# Editing a nanobody against a beta-lactamase hydrolase-like phosphatase-like domain

## The target surface

The binder covered a patch of loops and adjoining helices, part hydrophobic and part charged, on a gammaproteobacterial beta-lactamase hydrolase-like protein phosphatase-like domain-containing protein. All structures and binding outcomes described here were computed rather than measured.

Target sequence: MSLSIPNLLFVEPNHYAGGYVSPEALEQVKAAGITHVIDMLPDNEHGGFDEAGLAGELGLFYAHLPILGGHDLSRDNAEALDRLLAEAGDSKVLVHCMSGNRVGALFALRAHWVQGLPAVEALQVGRRYGLTKLEPLVIQLIGL

Starting nanobody (VHH, 112 residues): EVQLVESGGGLVQAGGSLRLSCVASGITDNIDSMAWYRQPPGNERDWVATIIGSKIYYADSVKGRFTVSRDNAKNTLYLQMNSLEPEDTATYYCWDEDYMIWGQGTLVTVSS

Predicted complex (target, then binder):
């Protein structure tokens, strides 16, 4: 099953991380057996698309965790991501933003601040979830 | 240091066209994940369009009228705006998602 989501990554055993989810892509997400969507786009980044509404119509669990700027790469949001993932358990979860980079960044912060991994290992977790050019900011935030 | 500078804004009649430019400096790689936003007078900034690698995504209100392109040799992102309407009046901002930085904006005014 091909998902029309840019920069999509699968991270074992049950996480998908990627970029923009169009209405067509959200239909594909349902068809692929993903049951949970964590949407990291601020409201003004949806271009008029009611993602939450369509997710509800499709029977997907939907959570909104908006990340726009560097100040949103915070301990509170890392903890919120951790809670959302814990609530999903072993279910297949898609976490997305526009390019996937913000997703990777927050996973690195979750790994270090919430899960207690050493900073170098947490950075590698971020990379597995799509961290690219936000890496220097993540490095600064976790004290490397 | 990465910096973004928008240009090309101005006054245009409804139905007209305008091309905006966003020049990125301090970037060592090609433009990969950049966006256009706009802020109408008295309103919040709203997403207009994003380029991610070779794919381009548009907000519903601009599909078919606006086109994003880039010139990597010039580190420049473009927004071609056609069939402009008064509701397109806004300050247009370039945003680089990878560095989470904004340009200073360029004002577009569409007169009826």
């Amino acid at each position: 099953m091909s998902l029309s989501i840019p920069n999509l990554l699968f991270v074992e055993p049950n996480h998908y991380a990627g970029g923009y989810v169009s209405p067509e892509a959200l239909e594909q997400v349902k068809a692929a057996g993903i049951t949970h969507v964590i949407d990291m786009l601020p409201d003004n980044e949806h271009g008029g698309f009611d993602e939450a509404g369509l997710a509800g119509e499709l029977g997907l669990f939907y959570a909104h965790l908006p990340i726009l700027g560097g100040h949103d790469l915070s301990r509170d949001n890392a903890e919120a991501l951790d809670r959302l993932l814990a609530e999903a358990g072993d279910s297949k979860v898609l976490v997305h933003c526009m390019s996937g980079n913000r997703v990777g960044a927050l996973f690195a912060l979750r790994a270090h601040w919430v899960q207690g991994l050493p900073a170098v290992e947490a950075l590698q977790v971020g990379r597995r979830y799509g961290l690219t050019k936000l890496e220097p900011l993540v490095i600064q935030l976790i004290g490397l | 240091e990465v910096q973004l500078v928008e240009s090309g804004g101005g006054l245009v009649q409804a139905g007209g066209s305008l091309r905006l430019s966003c020049v990125a400096s301090g970037i060592t790689d090609n433009i990969d994940s950049m966006a256009w936003y706009r802020q109408p007078p008295g309103n919040e900034r709203d997403w207009v369009a994003t380029i991610i690698g070779s794919k381009i995504y548009y907000a519903d209100s601009v599909k078919g009228r606006f086109t994003v392109s880039r010139d990597n040799a010039k580190n420049t992102l473009y927004l071609q705006m056609n069939s402009l309407e008064p509701e397109d009046t806004a300050t247009y901002y370039c945003w680089d998602e990878d560095y989470m930085i904004w340009g200073q904006g360029t004002l577009v005014t569409v007169s009826s």

Numbering runs sequentially along each chain, not by an antibody scheme. At the start, the binder's CDR2 lay against target Pro6, Tyr20, Met98 and Ser99, its framework against the target loop and helix around Glu45, and its CDR3 against a stretch including target Leu68, Arg102 and Lys133. Each mutant was made from, and compared with, the running best.

## Asp29Pro/Ser33Arg/Tyr57Pro

The Asp29Pro/Ser33Arg/Tyr57Pro mutant was a poorer predicted binder. In CDR1, Pro29 lost the aspartate's faint contact with target Lys133, while Arg33 packed against target Ser99 and hydrogen-bonded to target Thr132. In CDR2, Pro57 kept target Tyr20 but no longer reached target Pro6. Binder Glu97 also lost a hydrogen bond to the backbone of target Ser99. No single edit could be blamed.

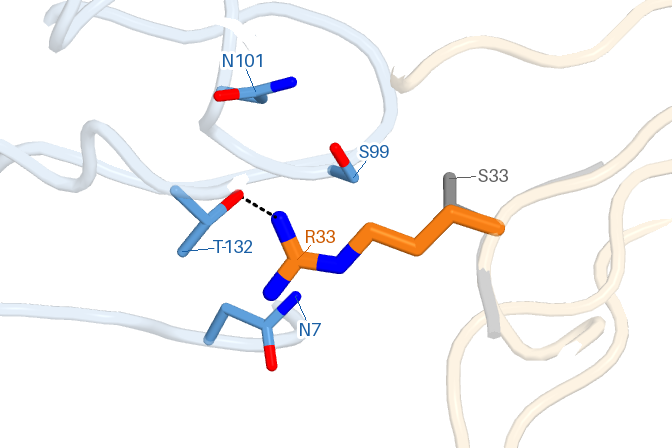
Ser33Arg beside target Ser99, Asn101 and Thr132, with the old side chain in gray, the new one in orange and target residues in blue. Only one of the repeated predictions is pictured each time, with dashes for its possible hydrogen bonds; the description keeps to bonds found in a majority of the models.

## Ile52His

Predicted binding was much weaker with Ile52His. The CDR2 isoleucine had rested on target Pro6, Met98 and Ser99, whereas the histidine mutant could not be placed reliably on the target. A flat, polar ring probably suited this largely nonpolar spot less well than a branched hydrocarbon.

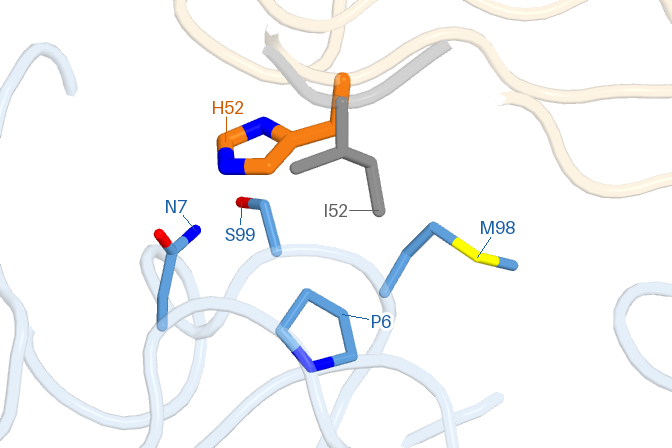
Ile52His with target Pro6, Met98 and Ser99.

## Tyr57Leu

Tyr57Leu underperformed markedly in silico. The CDR2 tyrosine had spanned target Pro6 and Tyr20, but leucine, like proline before it, reached only Tyr20. The backbone hydrogen bond between binder Asp60 and target Gly47 also disappeared. Bridging the two target rings seemed to take a broad aromatic side chain.

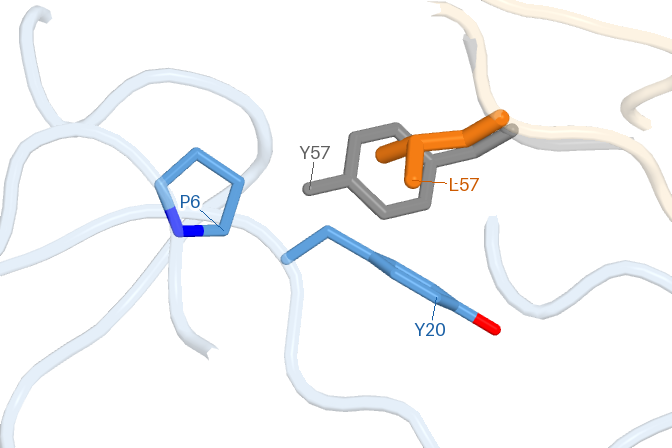
Tyr57Leu with target Pro6 and Tyr20.

## Ile52Gln

Ile52Gln gave a poorer predicted binder. Glutamine retained target Ser99 but let go of the hydrophobic Pro6 and Met98. Binder Trp47 also separated from target Tyr20, and binder Tyr57 from target Pro6. As with histidine, a polar group appeared to disturb a nonpolar cluster.

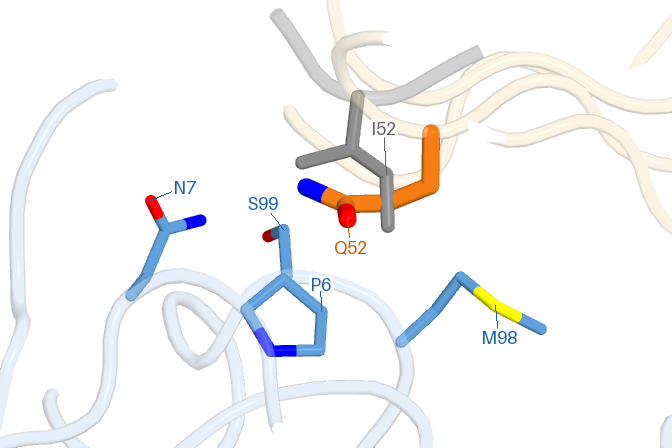
Ile52Gln with target Pro6, Met98 and Ser99.

## Tyr99Phe

With Tyr99Phe, predicted binding was stronger, and this mutant became the running best. The edit removed a hydroxyl from a CDR3 ring that only grazed target Lys133, before and after. The contacts did not explain the gain.

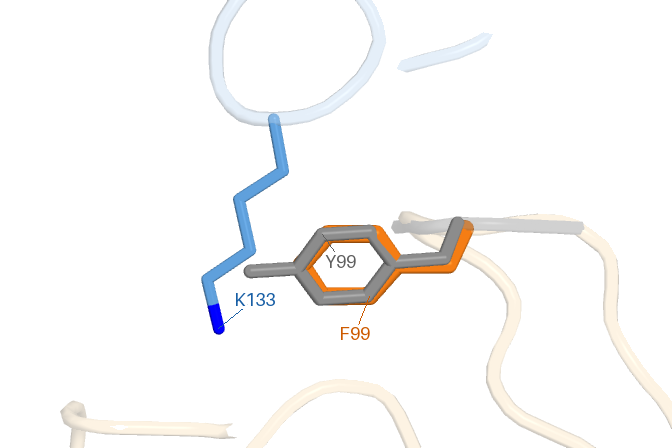
Tyr99Phe beside target Lys133.

## Asp98Phe

The Asp98Phe mutant was a far poorer predicted binder. In the running best, this CDR3 aspartate hydrogen-bonded to target Asn101 and formed a salt bridge with target Lys133. Phenylalanine lay against both but could make neither bond, suggesting that bulk was no substitute for the carboxylate.

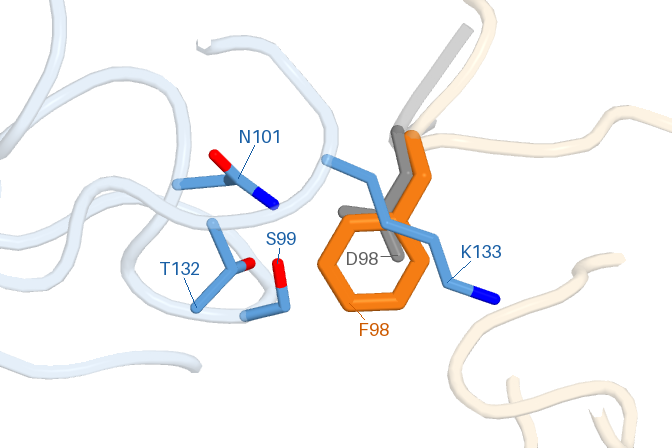
Asp98Phe with target Ser99, Asn101 and Lys133.

## Ser33Thr/Ile52Val/Glu97Pro

Together, Ser33Thr/Ile52Val/Glu97Pro left predicted binding much weaker. Thr33 settled against target Ser99, but the shorter Val52 held only target Pro6. In CDR3, Pro97 traded the glutamate's hydrogen bonds to target Ser99 and salt bridge to target Arg102 for contact with target Met98. Binder Trp47 lost target Tyr20 and Met98, and binder Asp29 lost a salt bridge to target Lys133. This mutant could not separate the three effects.

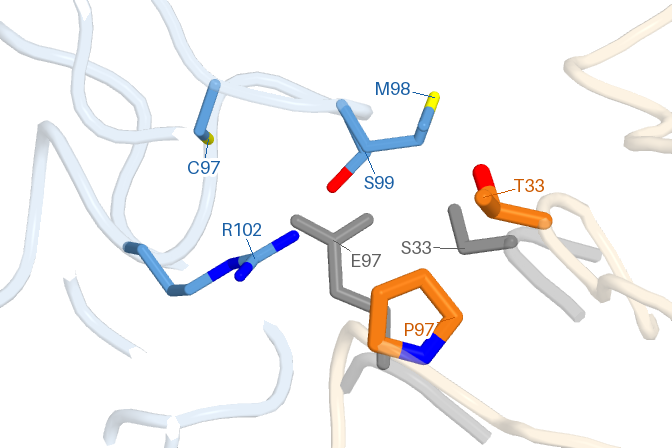
Glu97Pro and Ser33Thr with target Met98, Ser99 and Arg102.

## Lys55Tyr/Glu97Pro/Met100Ser

Lys55Tyr/Glu97Pro/Met100Ser outperformed the running best in silico and replaced it. In CDR2, Lys55 had made no lasting contact, whereas Tyr55 lay across target Ser4, Ile5 and Pro6. Pro97 again gave up the glutamate's bonds and packed against target Met98, this time with a backbone hydrogen bond to target Arg102. Ser100 in CDR3 met target Leu68, leaving the methionine's partners, target Gly69, Arg102 and Leu134.

The binder shifted on the surface. Its Asp96 gained a salt bridge to target Lys133 as its Asp29 lost one, and its Asp98 gained a hydrogen bond to target Ser99. The improvement belonged to the combination, but it showed that the glutamate's salt bridge was dispensable in this arrangement.

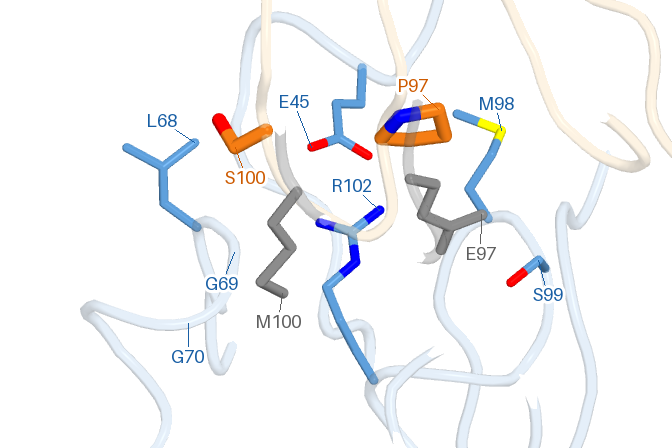
Glu97Pro and Met100Ser with target Leu68, Met98, Ser99 and Arg102.

## Pro97Gln

Pro97Gln produced a much poorer predicted binder. Glutamine still touched target Met98, but the backbone hydrogen bond to target Arg102 was gone. Binder Trp47 also left target Gly47, and binder Tyr55 left target Ile5. Proline's rigid ring may have held CDR3 in a shape suited to the shifted pose.

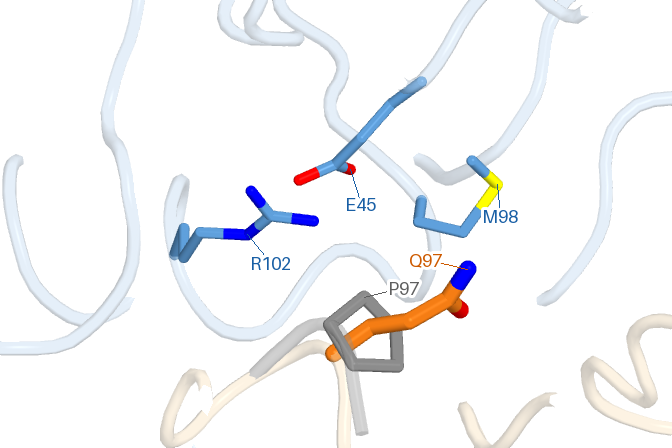
Pro97Gln with target Met98 and Arg102.

## Ser100Asp

Predicted binding was essentially unchanged by Ser100Asp, which was not kept. Aspartate preserved the contact with target Leu68 and added one with target His71, while binder Asp98 drew away from target Asn101. A negative charge here was tolerated without evident benefit.

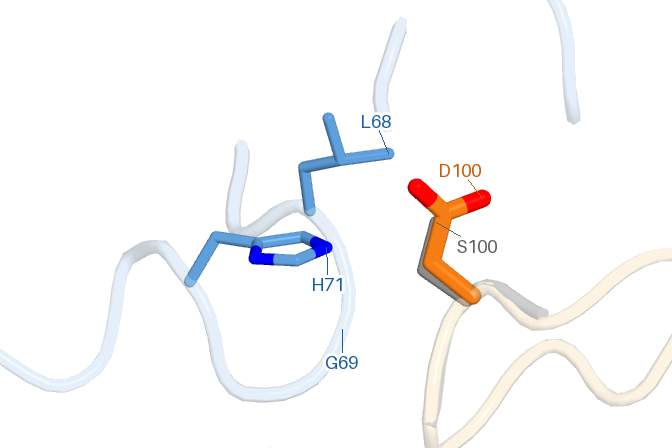
Ser100Asp with target Leu68 and His71.

## Thr28Gly

The Thr28Gly mutant matched the running best in silico and did not replace it. This CDR1 threonine had only brushed target Lys133, and glycine made no persistent contact, so there was probably little to lose.

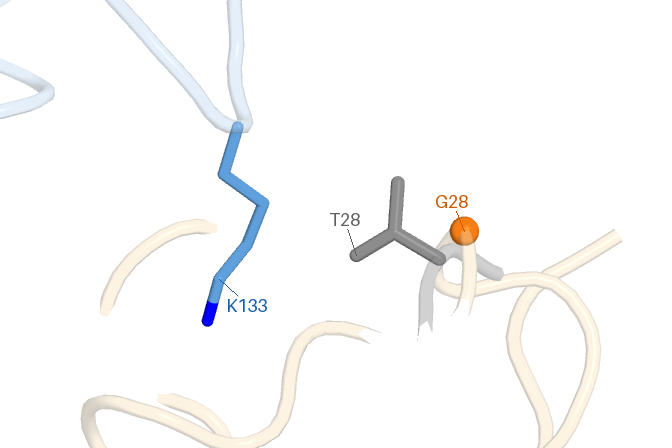
Thr28Gly near target Lys133.

## Phe99Lys

Phe99Lys made predicted binding far weaker. By this stage, the binder's phenylalanine packed against both Lys133 and Leu134 of the target, and lysine kept only Lys133. Binder Asp98 lost its salt bridge to that lysine and its contact with target Leu134. Removing a hydrophobic ring and setting one positive charge beside another probably unsettled this part of CDR3.

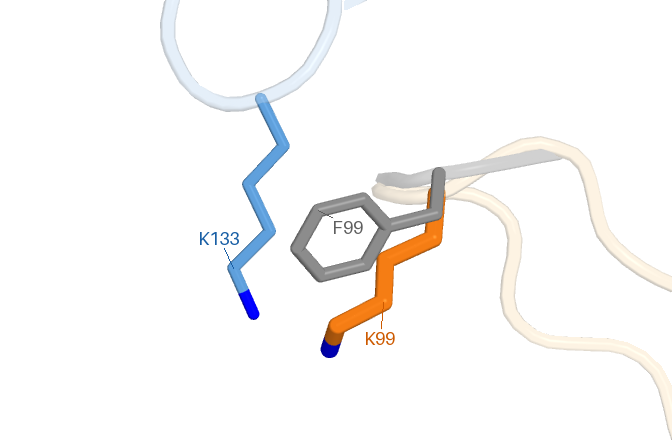
Phe99Lys beside target Lys133, with the old binder laid onto the new pose.

## Ser33Thr

On its own, Ser33Thr yielded a better predicted binder and became the running best. Serine had only skimmed target Ser99 and Lys133, whereas threonine packed against Ser99, its extra methyl group plausibly filling a small gap. Binder Asp98 lost its contact with target Asn101. The edit had also appeared in the Ser33Thr/Ile52Val/Glu97Pro mutant, where the other edits or the earlier pose may have masked its value.

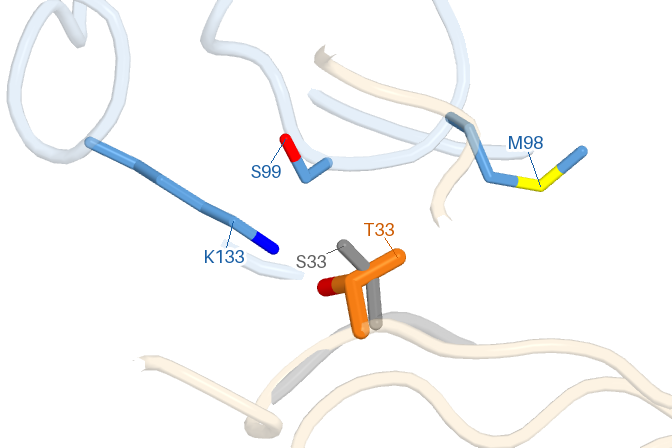
Ser33Thr with target Met98, Ser99 and Lys133.

## Ser100Gly

Ser100Gly was neither a better nor a poorer predicted binder, and serine was retained. Glycine gave up target Leu68 and came only faintly into contact with target Gly69. Since serine, aspartate and glycine fared alike, this side chain apparently contributed little.

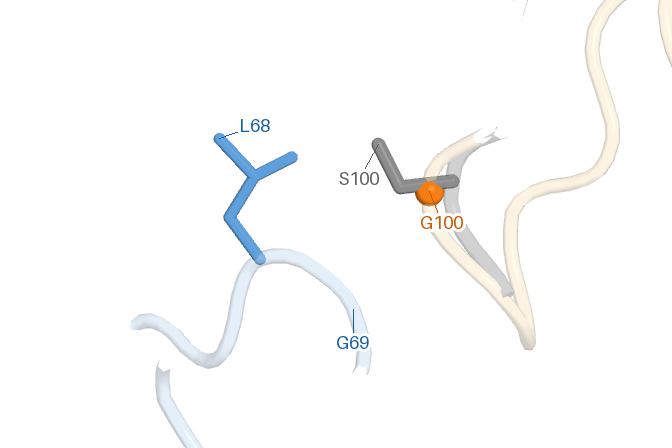
Ser100Gly with target Leu68 and Gly69.

## Phe99Tyr

The reversion Phe99Tyr left predicted binding about level and was not carried forward. Tyrosine covered target Lys133 and Leu134 as phenylalanine had, and added a hydrogen bond to the Lys133 backbone. Phenylalanine's earlier advantage did not recur in the shifted pose, where the aromatic ring seemed to matter more than its hydroxyl.

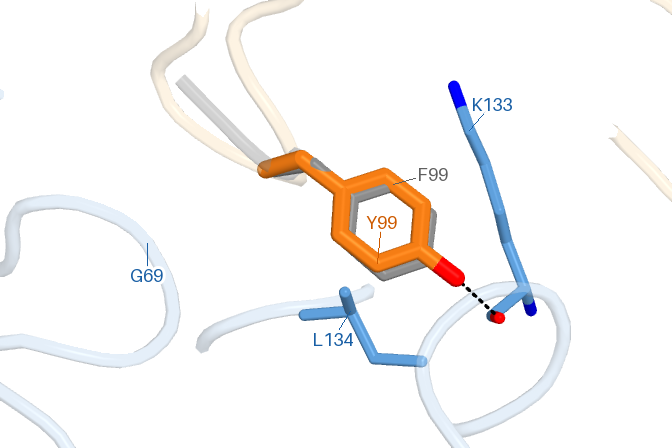
Phe99Tyr with target Lys133 and Leu134.

## Asp98Gly

Asp98Gly underperformed by a wide margin in silico. The aspartate had hydrogen-bonded to target Ser99, formed a salt bridge with target Lys133 and packed against target Leu134. Glycine kept only glancing contacts, and binder Asn30 also lost its hold on target Lys133. With both phenylalanine and glycine faring poorly, the missing carboxylate was the likeliest common cause.

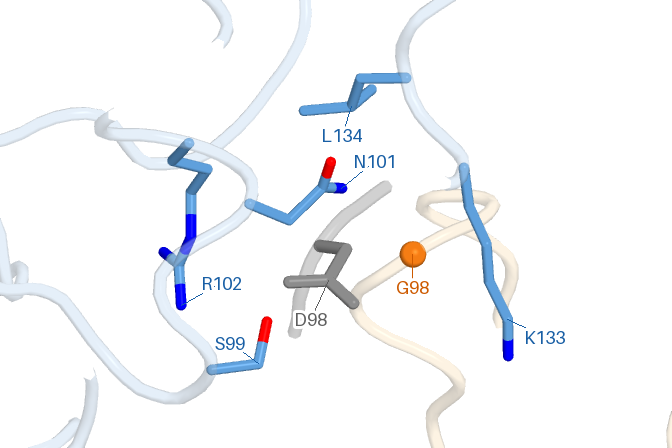
Asp98Gly with target Ser99, Lys133 and Leu134.

## The resulting design

The best design carried Ser33Thr/Lys55Tyr/Glu97Pro/Tyr99Phe/Met100Ser. It was a far better predicted binder than the starting nanobody, and its interface was modelled with confidence.

Final sequence: EVQLVESGGGLVQAGGSLRLSCVASGITDNIDTMAWYRQPPGNERDWVATIIGSYIYYADSVKGRFTVSRDNAKNTLYLQMNSLEPEDTATYYCWDPDFSIWGQGTLVTVSS

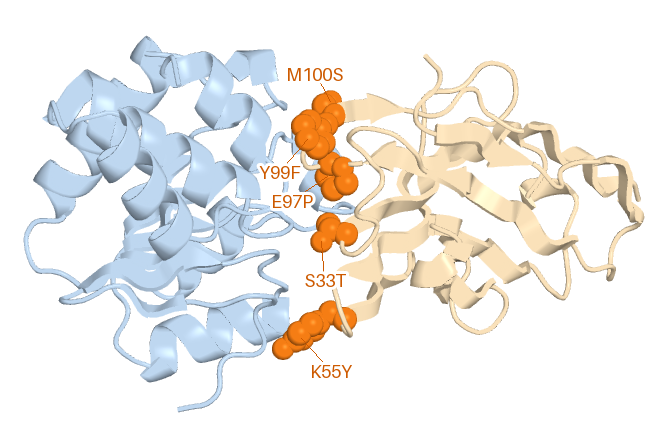
The whole final complex, with the target in pale blue, the binder in pale orange and side chains that differ from the start as orange spheres.

## What the target wants from a binder

The predictions favored two main anchors. One was the hydrophobic patch formed by target Pro6, Tyr20 and Met98, best met by isoleucine at binder position 52 and tyrosine at 57. Binder Tyr55 extended this cover to target Ser4, although it was never tested alone. The other was target Lys133 with its neighbor Leu134, which called for aspartate at binder position 98 and an aromatic ring at 99, with binder Asp96 and Asn30 also engaging the lysine.

Between these anchors, the final pose favored proline at binder position 97 against target Met98, and threonine at 33 against target Ser99. Binder positions 28 and 100 tolerated the small residues tried. The predictions argued against polar side chains at 52, a smaller nonaromatic residue at 57, glutamine in place of Pro97, loss of the carboxylate at 98, and a positive charge at 99.